The target is the putative anti-sigma-B factor antagonist (anti-anti-sigma-B factor) from Legionella.

Target sequence: MTTIKFKPETNLTFKTVVTVRNQLYQAMAESPAEKFCLDLSAVNHCDSAGLALIIEARKLCKQKNKIFDVVGISPETQSLAEFCGVKSLLQFA

Starting nanobody sequence: DVQLVESGGGLVQPGGSLRLSCAASGFTFSSYTMGWFRQAPGKEREFIGAIGKGGYIFYYAVSEKGRFTISRDNSKNTLYLQMNSLRPEDTAVYYCAAFDASMYDFRVERALYWGQGTLVTVSS

In silico complex, binder last:
């Protein structure tokens, strides 16, 4: 019926990830939406905690039978995903 | 008293763009999820999309294919709808509505407040 787009306007780091995770879970877990889009175009910095959150979002979507899409990934985040060996899991669009 | 006032409607050619505004007063705008609906002649009012109180969660009808962008400015108590690549089938009266921040099911019956609407006509 609907598509959810979640666009955090803060960094995805150790300092922010708990707040962002709570927002993500609220948006995803209670919605009847069939698709979830994580828009990272306003995220300037992402560390390993932020990357873990992105991977968690993918896993939650799979568990809830939702289509997961991630867009707006910075070159920094792409490099981190490659370094951590998880680039294929994120399947960039 | 609560007021929602849409503006920015008008006549536009196919392929054109239009930006609608919804000015809110009489309630704490930043505490509500805000949505856009439209009603074409002879049709029921249909959901277009909504934006959560923080401006970071967006809900779009599945039929919406990325031509419309919802935004809000809580400092101005204003909700926006940017419409691009307009088609004749987009001709409708466009309404803004306010919903409880916890709402995820954007049916017409669930809206707390409605605007009066602004007419958009897409015609060559």
């Amino acid at each position: 019926m609907t598509t959810i787009k979640f666009k955090p306007e803060t960094n995805l780091t150790f300092k922010t990830v708990v707040t962002v995770r709570n927002q993500l879970y609220q948006a995803m877990a209670e919605s009847p939406a069939e698709k979830f889009c994580l828009d990272l175009s306003a995220v300037n910095h992402c560390d390993s905690a932020g990357l873990a959150l992105i991977i968690e979002a993918r896993k939650l979507c799979k568990q809830k039978n939702k289509i997961f899409d991630v867009v707006g990934i910075s070159p920094e985040t792409q490099s981190l995903a490659e370094f951590c060996g998880v680039k294929s899991l994120l399947q960039f669009a | 008293d609560v007021q929602l006032v849409e503006s920015g409607g008008g006549l536009v050619q196919p392929g054109g763009s239009l930006r609608l505004s919804c000015a809110a007063s009489g309630f704490t705008f930043s505490s509500y999820t805000m949505g856009w609906f439209r009603q074409a002649p002879g049709k029921e009012r249909e959901f277009i999309g909504a934006i959560g109180k923080g401006g970071y969660i967006f809900y779009y009808a599945v039929s919406e294919k990325g031509r419309f962008t919802i935004s809000r400015d809580n400092s101005k108590n204003t909700l926006y709808l940017q419409m691009n690549s307009l088609r004749p089938e987009d001709t409708a009266v466009y309404y803004c509505a306010a919903f409880d921040a916890s709402m995820y099911d954007f049916r017409v019956e669930r809206a707390l407040y409605w605007g009066q609407g602004t007419l958009v006509t897409v015609s060559s």

All structures here, and every verdict on whether a change strengthens, weakens or maintains binding, are computed rather than measured.

## Candidate 1

The binder, numbered sequentially, receives p.Tyr56Phe and p.Arg110Glu. In CDR2, Tyr56 rests against target Phe6 and Gln23, hydrogen-bonds to Gln23 and pairs backbones with Lys7. Arg110, in CDR3, has no stable contact. True or false: this candidate and the starting baseline are predicted to bind about equally?

False; predicted binding is far worse. No reliable pose emerges. Losing the tyrosine hydroxyl or reversing the charge at 110 could be responsible, but their effects cannot be separated.

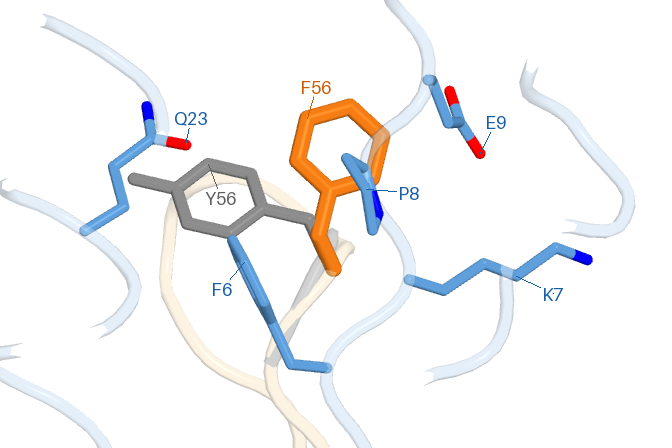
The p.Tyr56Phe change laid onto the earlier pose, with the old side chain gray, the new one orange, and target residues including Phe6, Lys7 and Gln23 blue. Here and below, any dashes link polar atoms that lie close in one sampled model; the text goes by what most predictions agree on, which may be fewer bonds.

## Candidate 2

Binder Tyr56 touches target Phe6, Lys7 and Gln23, while Tyr59, also in CDR2, lies against target Ile4. Following p.Tyr56Leu and p.Tyr59Val, how does predicted binding compare with the baseline?

It is predicted to be better, and this becomes the baseline. Leu56 keeps target Phe6 and the Lys7 backbone bond, trading Gln23 for Glu9. Val59 still meets target Ile4, now joined by binder Ile57 and Tyr104, although Tyr104 loses its bond to the target's Gln26 backbone. Smaller hydrophobic side chains may let the loops settle differently.

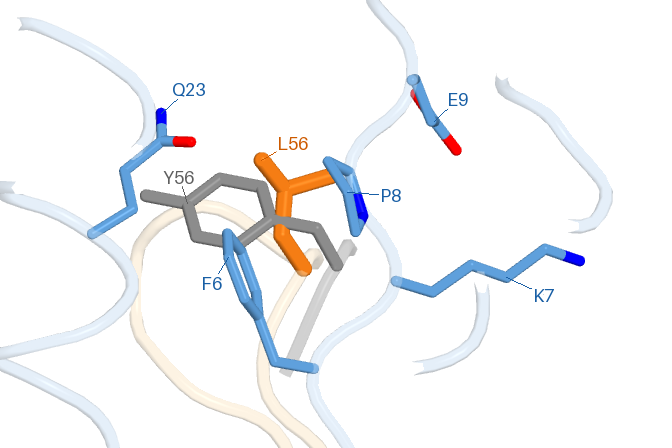
The p.Tyr56Leu change beside target Phe6, Lys7, Glu9 and Gln23.

## Candidate 3

In CDR2, Ile57 contacts target Ile4, Phe6 and Ala27. In CDR3, Tyr104 touches target Ile4 and shares a backbone hydrogen bond with Glu30. After p.Ile57Leu and p.Tyr104Ser, how well is the nanobody expected to bind?

Probably far less well, so the baseline stays. The model cannot place it confidently. Altered branching at 57 or a much smaller side chain at 104 may loosen the packing.

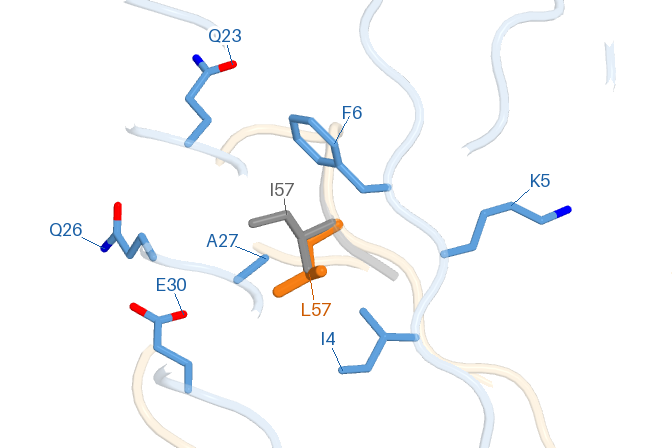
The p.Ile57Leu change near target Ile4, Phe6 and Ala27.

## Candidate 4

Phe58 in CDR2 lies along target Lys5 and bonds to it backbone to backbone, while Asp105 in CDR3 grazes target Glu30 and Pro32. Does a candidate with p.Phe58Asn and p.Asp105Asn retain less predicted affinity than the baseline?

Yes, far less is predicted, and neither change is kept. There is no dependable pose, but a small amide would plausibly cover the lysine's hydrocarbon stem less well than a ring.

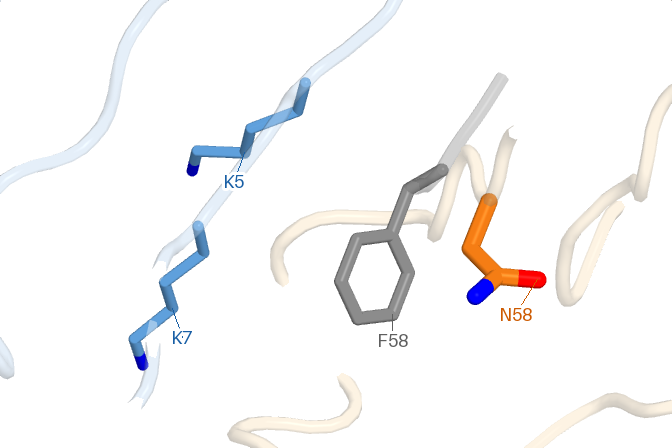
The p.Phe58Asn change beside target Lys5 and Lys7.

## Candidate 5

Binder Val59 and Tyr104 both touch target Ile4, and Tyr104 also bonds to target Glu30. True or false: p.Val59Leu with p.Tyr104Ser leaves predicted binding about equal to the baseline?

False; modelled binding is far worse, and the pair is dropped. The pose is uncertain. Serine at 104 is shared with candidate 3, which casts suspicion on it without isolating its effect.

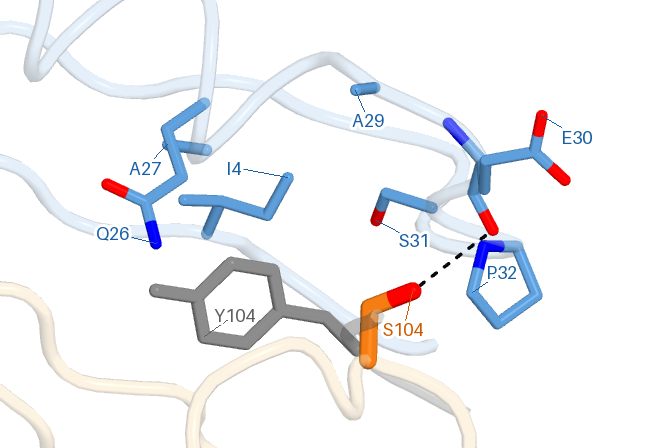
The p.Tyr104Ser change near target Ile4, Glu30 and Ser31.

## Candidate 6

Binder Ile57 sits among target Ile4, Phe6 and Ala27, and binder Asp105 brushes Glu30 and Pro32. Following p.Ile57Trp and p.Asp105His, how does the candidate compare with the baseline?

It is predicted to bind far worse and is set aside. No convincing complex forms in the model. Tryptophan may be too bulky for the spot where the target's strand meets its helix, though the histidine could also contribute.

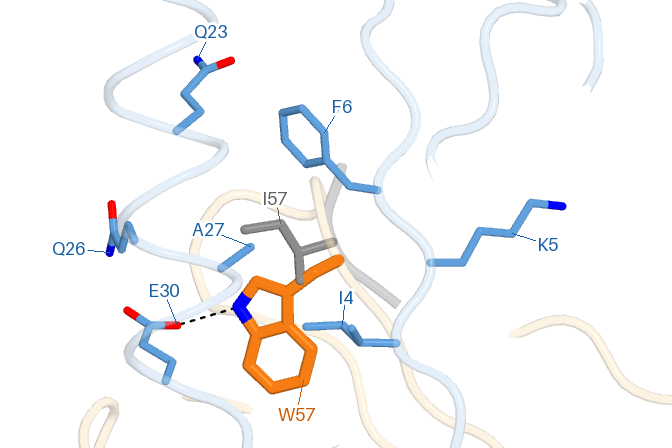
The p.Ile57Trp change among target Ile4, Phe6 and Ala27.

## Candidate 7

Binder Phe58 holds target Lys5 through packing and a backbone bond, whereas Met103 in CDR3 only skims target Glu30. After p.Phe58Gln and p.Met103Arg, how well should the nanobody bind?

Far less well, by prediction, so the baseline stands. No trustworthy pose results. Arginine might in principle attract target Glu30, but any such benefit apparently fails to offset the costs, perhaps chiefly the missing ring.

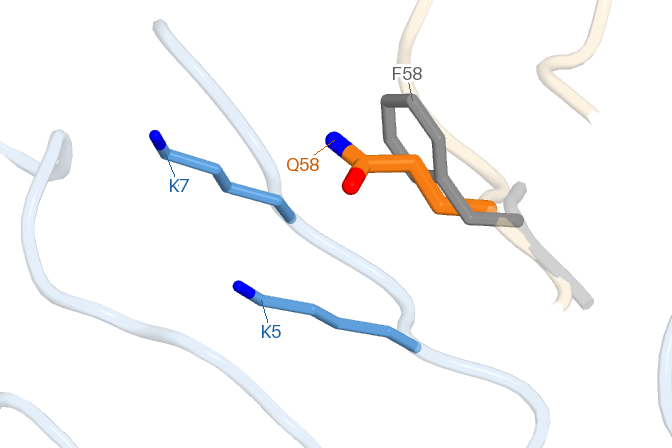
The p.Phe58Gln change beside target Lys5 and Lys7.

## Candidate 8

Binder Leu56 contacts target Phe6, Lys7 and Glu9, and binder Tyr104 contacts Ile4 and Glu30. Do p.Leu56Ala and p.Tyr104Ser leave less predicted affinity than the baseline has?

Yes, computed affinity falls steeply, and both are discarded. The binder's placement is unresolved. Alanine offers less packing surface, but Ser104 recurring with different partners makes it the likelier culprit.

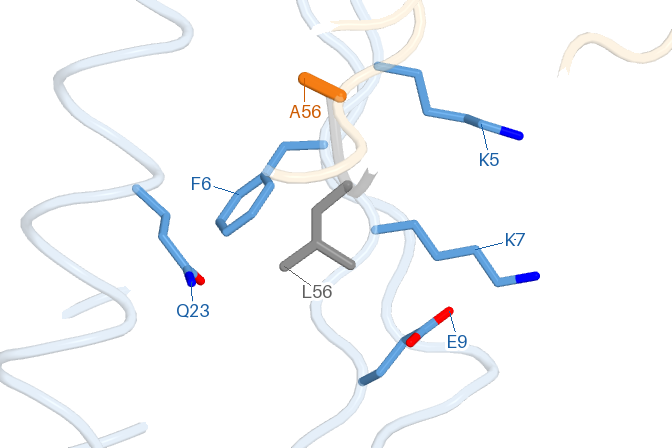
The p.Leu56Ala change laid onto the earlier pose, near target Phe6, Lys7 and Glu9.

## Candidate 9

Here p.Leu56Ile alters the residue against target Phe6 and Glu9, and p.Tyr104Asn alters the one touching target Ile4 and Glu30. True or false: candidate and baseline are expected to bind about equally?

False; the prediction is far worse, leaving the baseline in place. Without a credible pose, contacts cannot explain why. Isoleucine branches closer to the backbone and asparagine offers little nonpolar surface, so either might fit poorly.

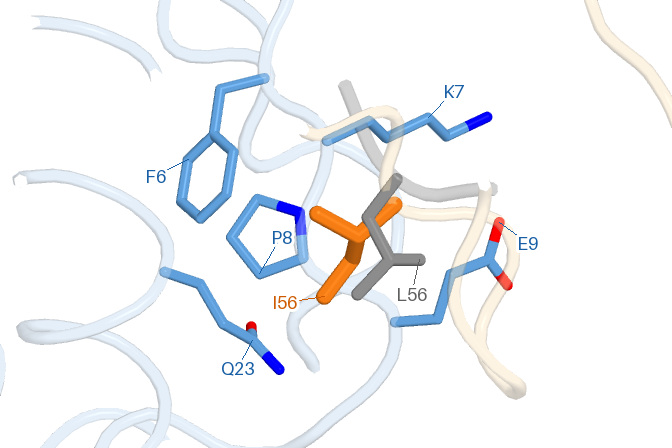
The p.Leu56Ile change near target Phe6, Lys7 and Glu9.

## Candidate 10

Binder Phe58 leans on target Lys5, and binder Met103 lightly touches Glu30. Following p.Phe58Glu and p.Met103Thr, how does modelled binding compare with the baseline?

It is predicted to be far worse, and the changes are rejected. The model settles on no clear pose. Glutamate could pair with a lysine, but the result suggests that opposite charge is no substitute for the ring's broad face.

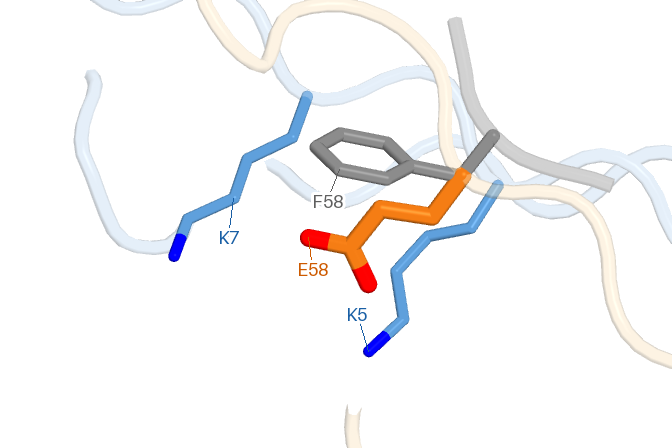
The p.Phe58Glu change beside target Lys5 and Lys7.

## Candidate 11

Binder Tyr104 reaches target Ile4 and bonds to the Glu30 backbone. After p.Tyr104Thr alone, how well is the nanobody expected to bind?

Probably better than before, and this becomes the baseline. Thr104 hydrogen-bonds to the target's Glu30 backbone and nestles against Glu30 and Ser31, while binder Ile57 and Val59 lose their packing against Ile4. The ring at 104 is therefore dispensable. Threonine's compact combination of hydroxyl and methyl may suit this target loop, and serine lacks that methyl.

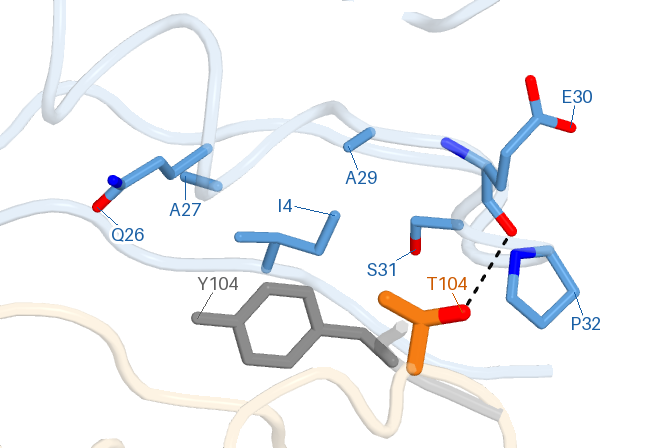
The p.Tyr104Thr change near target Ile4, Glu30 and Ser31.

## Candidate 12

In CDR2, Gly52 has no lasting target contact, and Val59 now only grazes target Thr2, Thr3 and Ile4. Does a candidate with p.Gly52Asn and p.Val59Tyr retain less predicted affinity than the baseline?

No, it is predicted to hold far more, and both changes enter the baseline. Tyr59 rests on target Ile4, Asn52 brushes target Gln26, and binder Ile57 gains packing against Gln26. The restored tyrosine probably spans a gap that valine cannot, although Asn52 may also help by shaping the loop.

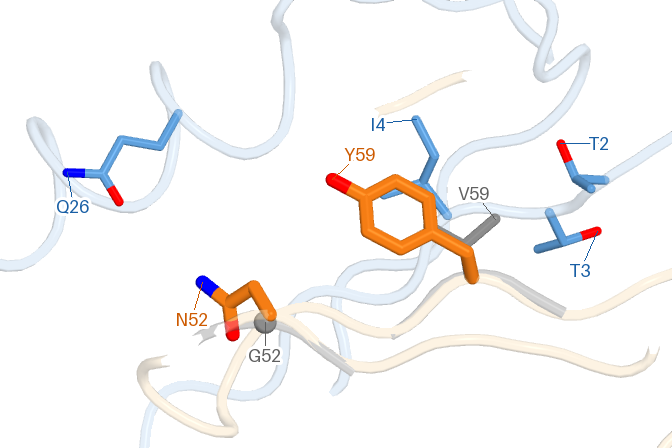
The p.Val59Tyr and p.Gly52Asn changes with target Thr2, Thr3, Ile4 and Gln26.

## Candidate 13

Binder Thr104 bonds to the target's Glu30 backbone and touches Ser31, while binder Asp105 sits against Pro32. True or false: p.Thr104Leu with p.Asp105Val roughly preserves predicted binding?

False; computed binding is far worse, so the baseline holds. Leu104 meets target Ala29 and Glu30 without the hydrogen bond, and Val105 still contacts target Pro32. Two purely hydrophobic side chains may leave the target loop's polar backbone poorly partnered.

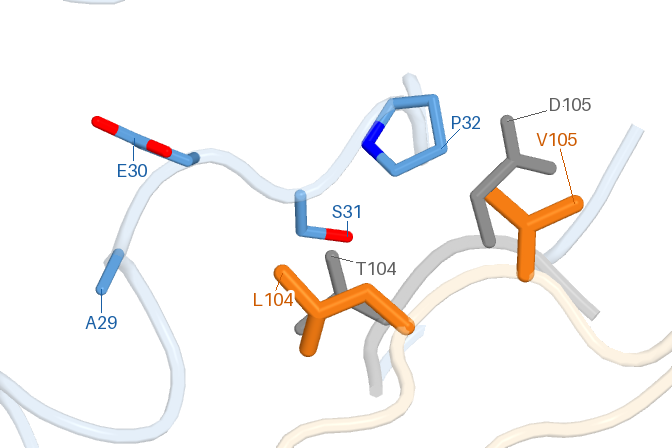
The p.Thr104Leu and p.Asp105Val changes with target Ala29, Glu30, Ser31 and Pro32.

## Candidate 14

Binder Phe58 both covers target Lys5 and bonds to its backbone. Following p.Phe58Leu alone, how does the candidate compare with the baseline?

It is predicted to bind far worse, so Phe58 stays. Leu58 keeps the backbone bond but loses the packing. Elsewhere, binder Ile57 shifts from target Gln26 to Phe6, Tyr59 bonds to the target's Ala27 backbone, and Thr104 moves its bond from target Glu30 to Ala29. Hydrophobicity alone seems insufficient at 58, where the flat ring probably matters.

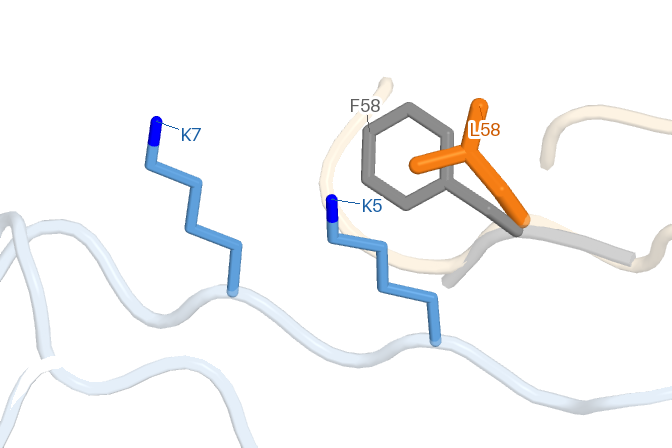
The p.Phe58Leu change beside target Lys5 and Lys7.

## Candidate 15

Binder Phe58 lies along target Lys5, and binder Thr104 engages Glu30 and Ser31. After p.Phe58Glu and p.Thr104Ser, how well should the nanobody bind?

Far less well, the model predicts, and neither change is retained. Glu58 keeps only the backbone bond to target Lys5. Ser104 touches target Ser31 and bonds to the Ala29 backbone, while binder Ile57 swaps Gln26 for Phe6. Losing the ring could suffice, as in candidate 14, so serine's share is unclear.

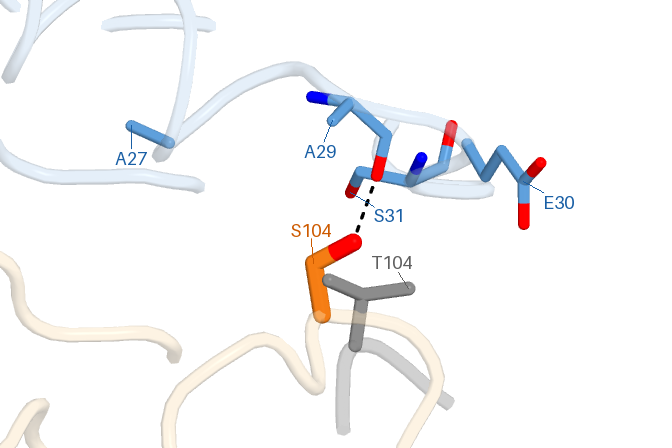
The p.Thr104Ser change near target Ala29, Glu30 and Ser31.

## Candidate 16

Binder Leu56 contacts target Phe6, Lys7 and Glu9, and binder Ile57 rests on Gln26 and Ala27. Do p.Leu56Ser and p.Ile57Val leave less predicted affinity than the baseline has?

No, predicted affinity is about the same, and the baseline is unchanged. Ser56 keeps target Phe6 and the Lys7 backbone bond, and Val57 meets target Phe6 and Ala27. Along the target backbone, binder Tyr59 gains a bond to Ala27, and Thr104 exchanges Glu30 for Ala29 and Ser31. These bonds may compensate for the smaller side chains.

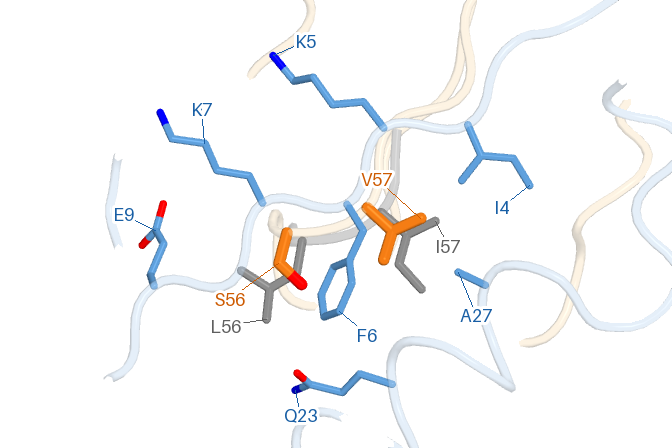
The p.Ile57Val and p.Leu56Ser changes near target Phe6, Lys7, Glu9 and Ala27.

## What the target wants

Candidate 12 is the best overall, with a confidently modelled interface and far better predicted binding than the start. Its net changes are p.Gly52Asn, p.Tyr56Leu and p.Tyr104Thr.

Final sequence: DVQLVESGGGLVQPGGSLRLSCAASGFTFSSYTMGWFRQAPGKEREFIGAINKGGLIFYYAVSEKGRFTISRDNSKNTLYLQMNSLRPEDTAVYYCAAFDASMTDFRVERALYWGQGTLVTVSS

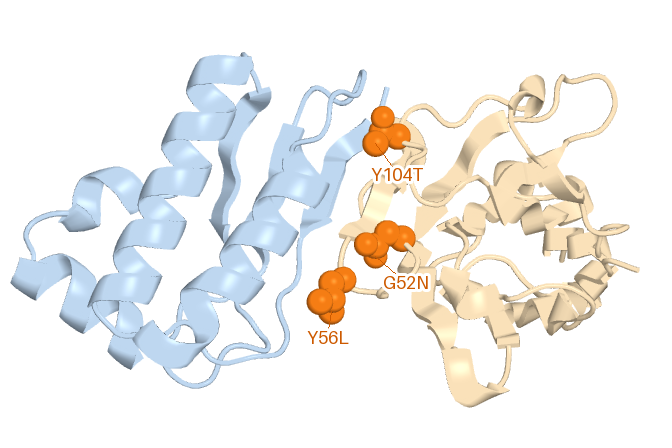
The final complex, with the target pale blue, the binder pale orange and side chains that differ from the start as orange spheres.

The predictions favor a binder that runs alongside the target's N-terminal strand, with binder positions 56, 58, 60 and 62 pairing backbones with Lys7, Lys5, Thr3 and Met1. They favor phenylalanine at 58 over target Lys5, and tyrosine at 59 against target Ile4, the latter accompanied by Asn52. Leucine at 56 and isoleucine at 57 serve well, and serine and valine are tolerated there together. In CDR3, they favor threonine at 104, bonding to the backbone of the target loop around Glu30.

They argue most clearly against removing the ring at 58. On the weaker evidence of paired changes, they also discourage leucine or tryptophan at 57, serine or asparagine at 104, and hydrophobic replacements at both 104 and 105.